# Fitting a minibinder to a fungal dehydrogenase domain

The binder covers a largely hydrophobic surface of helices and strands, bordered by an exposed strand edge and a polar rim. This surface belongs to the 6-phosphogluconate dehydrogenase NADP-binding domain-containing protein from Sclerotiniaceae. All structures and binding effects here come from computation, not experiment.

Target sequence: MSPLATVGIISIGEMGMGVAKLLIAHNYRVVTNIEGRSQDTHDRAQKSKIEPLPTDASLISQSDYILSIVPPRDALSLATRITTAFNSLSPPKSSPLYYLDLNAIAPATARSVASHISTTSPSIKFIDGGIIGGAPKLKNDTTTPNTTASIDPDL

Starting binder, 93 residues: MVKVVRLPGFPNGPMLIFRLSAEDVPESLEEFFEEMKKKAEEYEKKTGKKVEGISVREEKDVVNVYIYAEGLSAAELIVFALEMVEELKKLKQ

Modelled complex:
Amino acid sequence: MSPLATVGIISIGEMGMGVAKLLIAHNYRVVTNIEGRSQDTHDRAQKSKIEPLPTDASLISQSDYILSIVPPRDALSLATRITTAFNSLSPPKSSPLYYLDLNAIAPATARSVASHISTTSPSIKFIDGGIIGGAPKLKNDTTTPNTTASIDPDL
Amino acid sequence: MVKVVRLPGFPNGPMLIFRLSAEDVPESLEEFFEEMKKKAEEYEKKTGKKVEGISVREEKDVVNVYIYAEGLSAAELIVFALEMVEELKKLKQ
């Protein structure tokens, strides 16, 4: 059975491993680049059916998605690694690459990542994601039509 | 590492926010929202875990999607959101 898509994850620490295992259970192919990492990291990948690829270029060429799951301080440097490798592809990648930043980064940092991607590798589709504790009275709001456009532009 | 931040006045538990370029969202936000509701219902049938709320908010060039699911781990919430992006790609084609 062919996978629904290929998802590259950097890094495969605790959160990245949890995401990878769920994606594999949902019929996604999960790839990563762990070149130079510990044997423990390689063993975890093998046990979980995560495919190590030898370079960032190979990771990107085979991926539909790149998930950035790193310490917040590394978010921009990872984006730089990815855009550098994306631009190095020969031939250029023919299909869109989605880059999901899933780190709890400040809005200014998220704008820096977005700006870097848009200026350096504009064909990459950037998605800024993050997890917070929840919205006020969300249960009441989600049952009404106000989930469409007409909302406060300052949010 | 993805972290859950509790803010005053919010329920406990993770909520995912993701921001899409308005160019990447279907012209009809209602169609997008209905597909997200359908996926949340399918997820509940498959897993027994409820996605309690989905909210969509448009700001200039960006569509913010808020997913509230108190019973989901952060990893589960991320996977659900990625599956919704897959559906978004199909709707744009």

The binder's first strand pairs with the target's backbone at Asp128, Gly130 and Ile132. Its second helix runs from the target's Met15 and Val19 toward Tyr65 and Tyr98. Each variant is made from, and compared with, the best design so far, called the reference.

## The rim and the binder's loops

Suppose E59M is introduced into the binder's second strand: what happens to binding? Probably little, and the reference stays. Glu59 only grazes the target's Pro153, and methionine finds no steady partner.

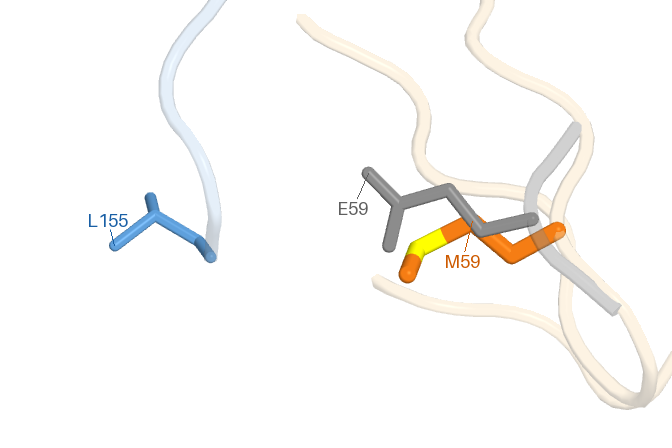
E59M near the target's Leu155, with the old binder overlaid on the new pose, the old side chain gray, the new one orange and target residues blue. Here and below, any dashes link polar atoms that lie close in one sampled model; the text follows the consensus of the predictions, so the two can differ.

Does E86H, in the second helix, tend to improve or spoil binding? It is predicted to improve it and becomes the reference. Histidine keeps glutamate's hydrogen bond and packing with the target's Tyr65, but loses Tyr28. The pose shifts, and the binder's Lys89 gains a salt bridge to the target's Asp64. Removing a negative charge near that aspartate may help.

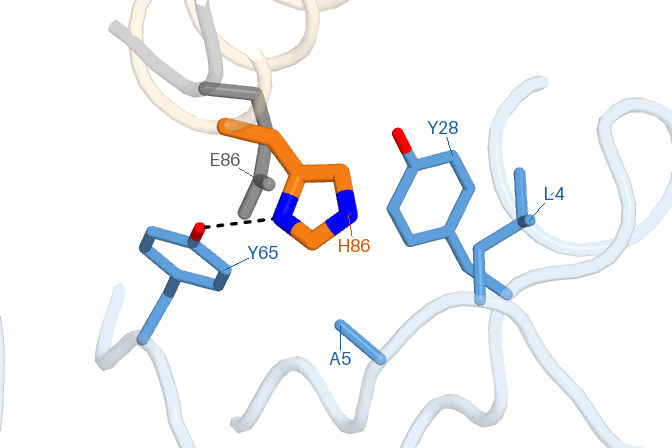
E86H with the target's Leu4, Ala5, Tyr28 and Tyr65.

Does F10Y make a better or a worse binder? Neither, by prediction, so it is set aside. Neither ring has a steady target contact from this loop, leaving the added hydroxyl little to do.

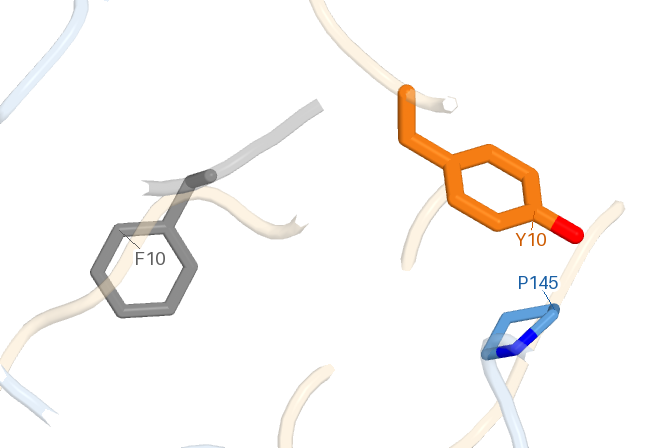
F10Y near the target's Pro145, with the old binder overlaid on the new pose.

Does P14K, just before the first strand, improve binding? The prediction is yes, and it joins the reference. Proline brushes the target's Ile132, while lysine brushes Ile131, Ile132 and Gly133. The binder's Glu76 also regains packing on the target's Leu22. Such light contacts explain little, though a freer backbone might let the strand settle.

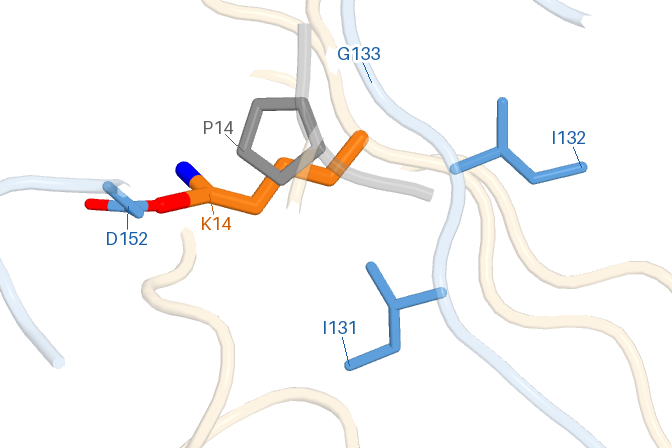
P14K with the target's Ile131, Ile132, Gly133 and Asp152.

Is V2G+K3R+E76D likely to make the binder stickier? Binding is likely unchanged, and the reference stands. Near the binder's N-terminus, glycine loses valine's packing on the target's Ile131, and arginine loses lysine's faint contacts. In the second helix, the shorter Asp76 hardly reaches the target's Leu22. Gains elsewhere, including a salt bridge from the binder's Glu23 to the target's Lys125, may compensate.

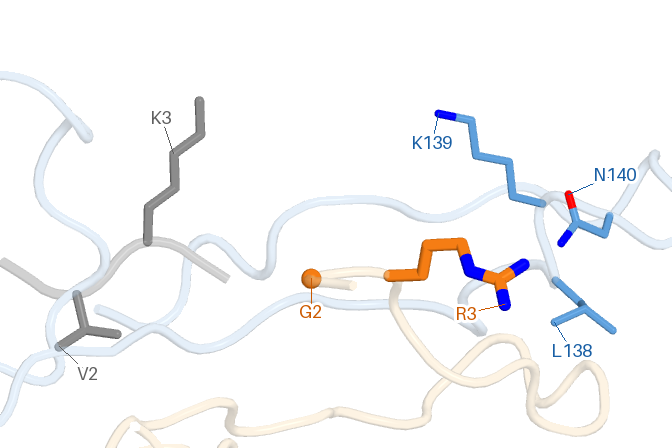
V2G and K3R near the target's Leu138, Lys139 and Asn140, with the old binder overlaid on the new pose.

What follows from M1V, at the binder's tip? Predicted binding is about the same, so it is not kept. Both side chains merely skim the target around Pro72, suggesting that this end bears little load.

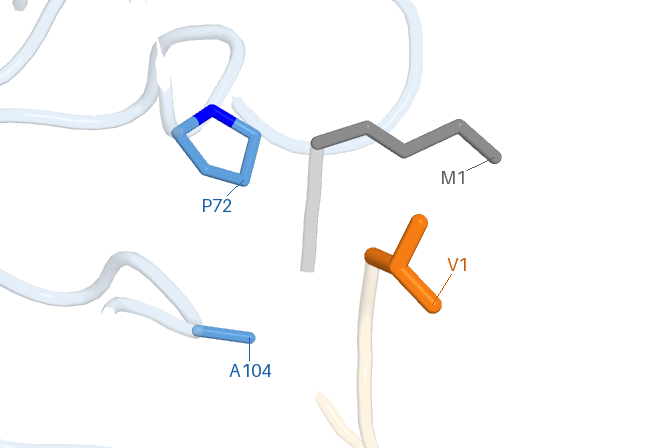
M1V with the target's Pro72 and Ala104, with the old binder overlaid on the new pose.

## Along the second helix

Suppose I17L+A74E+E83D is introduced: how does binding respond? It probably weakens, and the variant is dropped. In the first strand, Leu17 keeps the backbone bond to the target's Gly130 but stops packing on Ile132. Glu74 brings a charge against the target's hydrophobic Met15 and Ile131. Asp83 trades a hydrogen bond with the target's His26 for one with Tyr28. Lost packing or the poorly matched charge could be responsible.

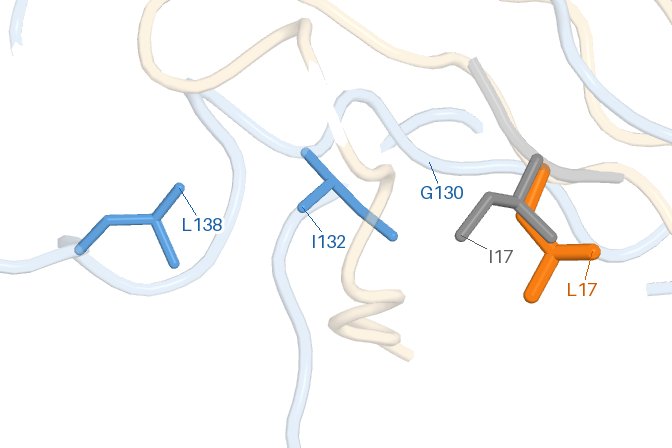
I17L with the target's Gly130, Ile132 and Leu138.

Does S73A+A74S+L82R tend to help or harm binding? It is predicted to harm it severely and is discarded. No reliable pose emerges, so only the old contacts offer clues. The binder's Ser73 has no steady partner, Ala74 rests on the target's Met15, and Leu82 nestles among the target's Val7, Leu23, Tyr65 and Leu67. Forcing a large, charged arginine into that hydrophobic pocket is the likeliest cause, though it is not tested alone.

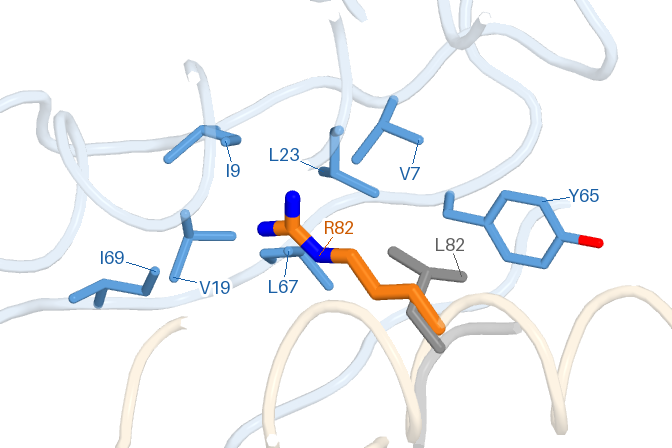
L82R overlaid on the earlier pose, with target residues including Val7, Leu23, Tyr65 and Leu67.

Does K89F, near the helix's far end, give a better or a worse binder? A worse one is predicted, so lysine stays. Phenylalanine still packs on the target's Tyr98 but cannot form the salt bridge to Asp64, and the binder's Val85 loses Tyr98. This rim appears to need a polar tip as well as packing.

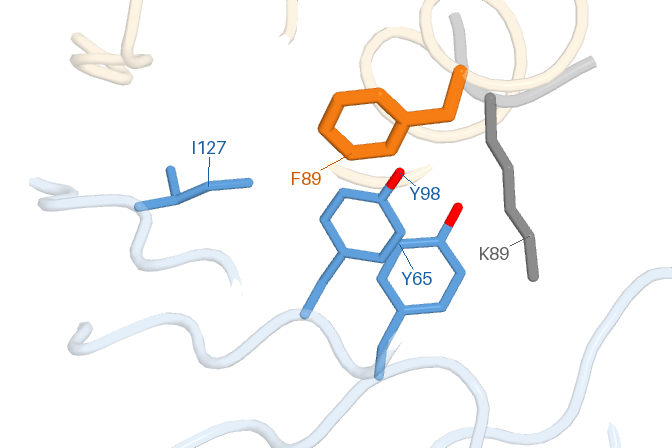
K89F with the target's Tyr65, Tyr98 and Ile127, with the old binder overlaid on the new pose.

Does V79L+A81G+K89R, all in this helix, improve binding? Yes, by prediction, and all three enter the reference. Leu79 keeps the target's Leu22 and Leu23 and exchanges Val19 for His26. Position 81 has no steady contact either way. Arg89 replaces the salt bridge with hydrogen bonds to the target's backbone at Asp64 and Pro96, while packing on Tyr65 and Tyr98. Arginine's broad, hydrogen-bonding tip plausibly suits this rim, but the credit cannot be divided.

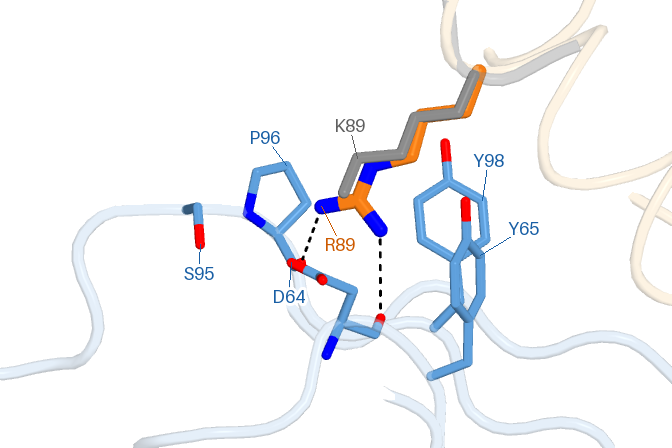
K89R with the target's Asp64, Tyr65, Ser95, Pro96 and Tyr98.

## The paired strand and the neighbouring helix face

Is F10L+F18L+E35I likely to make the binder stickier? Likely so, and it becomes the reference. In the first strand, Leu18 packs on the target's Ile127 just as phenylalanine does. Position 10 in the loop and position 35 in the first helix have no steady target contact before or after. The pose shifts, but the contacts do not explain the gain.

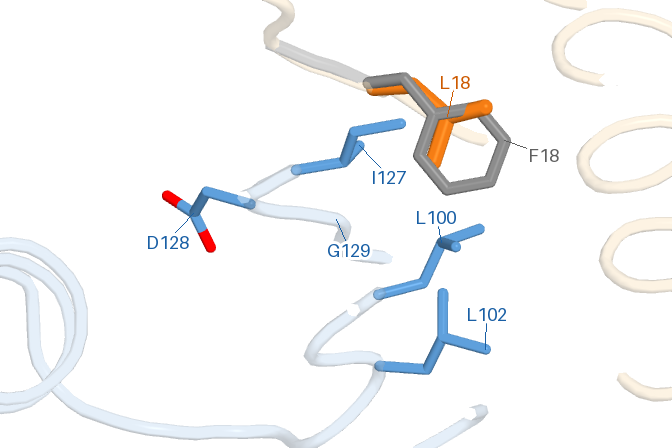
F18L with the target's Leu100, Leu102 and Ile127 to Gly129.

What is the consequence of I17V? Predicted binding is essentially unaltered, and isoleucine stays. The smaller valine loses packing on the target's Ile132 but keeps the backbone bond to Gly130, which may matter more here.

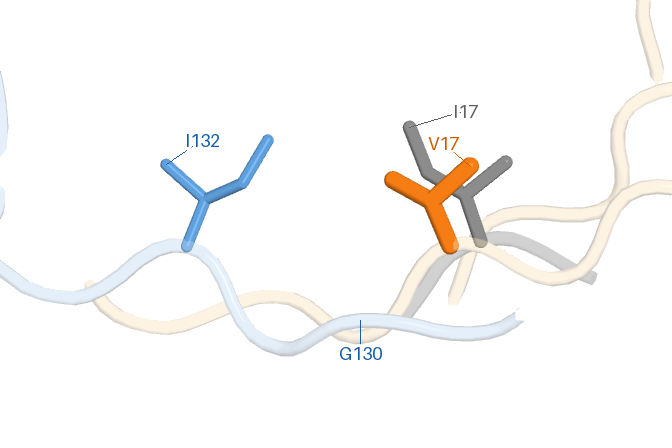
I17V with the target's Gly130 and Ile132.

Suppose the mutations are R6L+I17V+E70W: what happens then? Binding probably weakens, so the reference stands. Leu6 loses arginine's light touch on the target's Gly133, while Val17 holds both Gly130 and Ile132. Trp70 adds packing on the target's Ala135, Pro136 and Lys137, where glutamate has none. However, the binder's Tyr43, Leu82 and Val85 lose the target's His26, Tyr28 and Tyr65, respectively. Since I17V alone is neutral, the loop mutations may be pulling the binder off its seat.

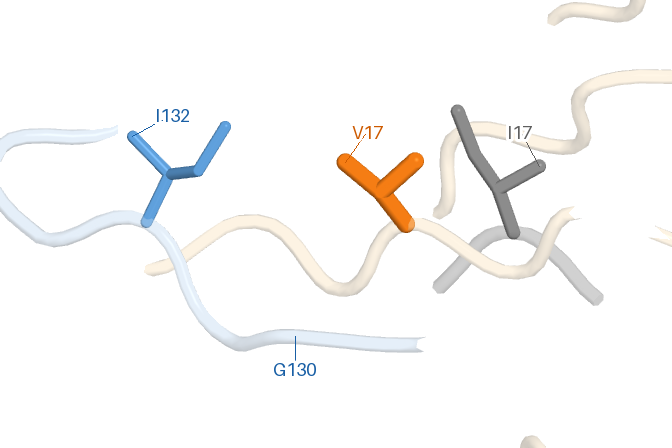
I17V, within R6L+I17V+E70W, with the target's Gly130 and Ile132.

Does N12M+E23Q+A74V tend to improve or spoil binding? It is predicted to spoil it and is not kept. Loop position 12 still has no steady partner, and Gln23 loses glutamate's faint contact with the target's Lys125. Val74 adds the target's Ile131 to Met15, but the binder's Ile78 loses Ile131. Extra bulk at 74 may displace its neighbour, although the lost charge could also matter.

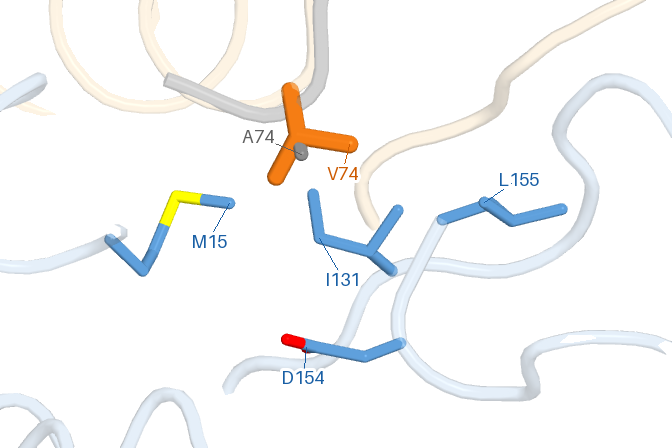
A74V with the target's Met15, Ile131, Asp154 and Leu155.

Is L18Y+L79Y+R89K a better or a worse binder? Worse, by prediction, and it is set aside. Tyr18 reaches beyond the target's Ile127 to Leu100, Leu102 and Gly129, while Tyr79 keeps leucine's partners. Lys89 restores the salt bridge to the target's Asp64 but gives up the backbone bonds and Tyr65. Crowding by the rings or the loss of arginine could explain the decline.

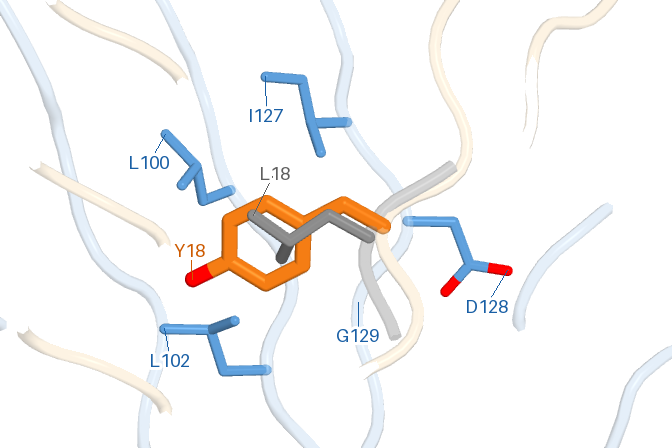
L18Y with the target's Leu100, Leu102 and Ile127 to Gly129.

Does L18F+E70A+L79Q improve binding? No, it is predicted to weaken it, and the reference stays. Phe18 likewise spreads onto the target's Leu100, Leu102 and Gly129, while the binder's Ile78 loses Leu102. Position 70 has no steady contact either way. Gln79 keeps leucine's partners but sets a polar amide against the target's Leu22 and Leu23. Either the ring or the amide may fit poorly.

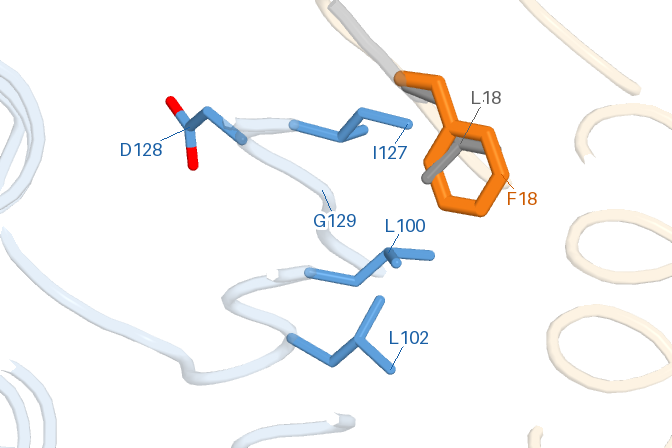
L18F with the target's Leu100, Leu102 and Ile127 to Gly129.

Is M15Q+L82D+E83D likely to make the binder stickier? No, it is likely far less sticky, yields no trustworthy pose and is discarded. In the reference, the binder's Met15 pairs with and packs on the target's Ile132, Leu82 fills the pocket by Val7 and Leu23, and Glu83 leans on Tyr28. Burying aspartate at 82 is the main suspect, since burying any charge among hydrophobic side chains is costly.

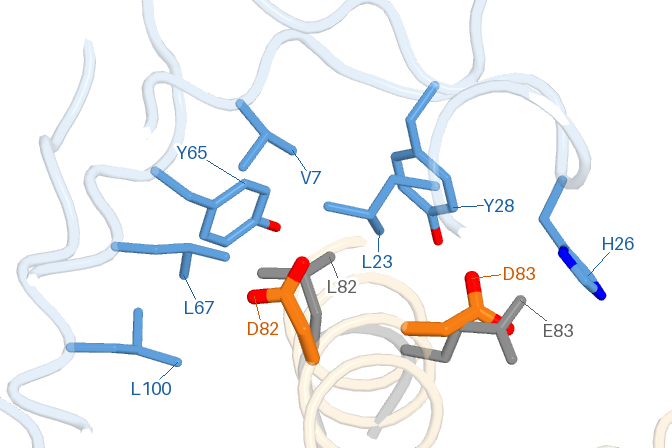
L82D and E83D overlaid on the earlier pose, with target residues including Val7, Leu23, Tyr28 and Tyr65.

## The whole interface

The best design carries F10L+P14K+F18L+E35I+V79L+A81G+E86H+K89R. It is predicted to bind far better than the start, with a confidently modelled interface.

Final sequence: MVKVVRLPGLPNGKMLILRLSAEDVPESLEEFFEIMKKKAEEYEKKTGKKVEGISVREEKDVVNVYIYAEGLSAAELILFGLEMVHELRKLKQ

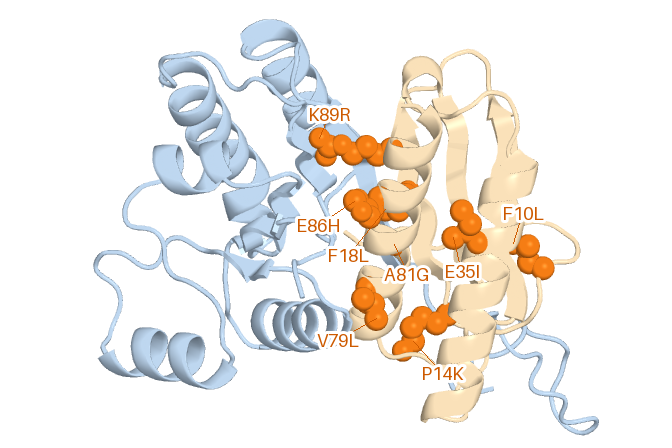
The final complex, with the target pale blue, the binder pale orange and side chains that differ from the start as orange spheres.

The predictions favor a binder strand whose positions 15, 17 and 19 pair with the target's Ile132, Gly130 and Asp128. Its side chains at 15 to 18 and 20 are hydrophobic, with isoleucine or valine at 17 and, tentatively, leucine at 18. Lysine is preferred to proline at 14.

Along the second helix, they favor small alanines at 74 and 75, then aliphatic Ile78, Leu79, Leu82 and Val85 over the target's hydrophobic surface. At the rim, they favor histidine at 86 against the target's Tyr65, and a long, positive side chain at 89 near its Asp64, arginine in the best design.

They argue most strongly against charge at 82, and also against phenylalanine at 89, bulk at 74 and aromatic rings at 18, although only the change at 89 is tested alone. Added contacts are no guarantee of better predicted binding, especially when existing packing is lost in exchange.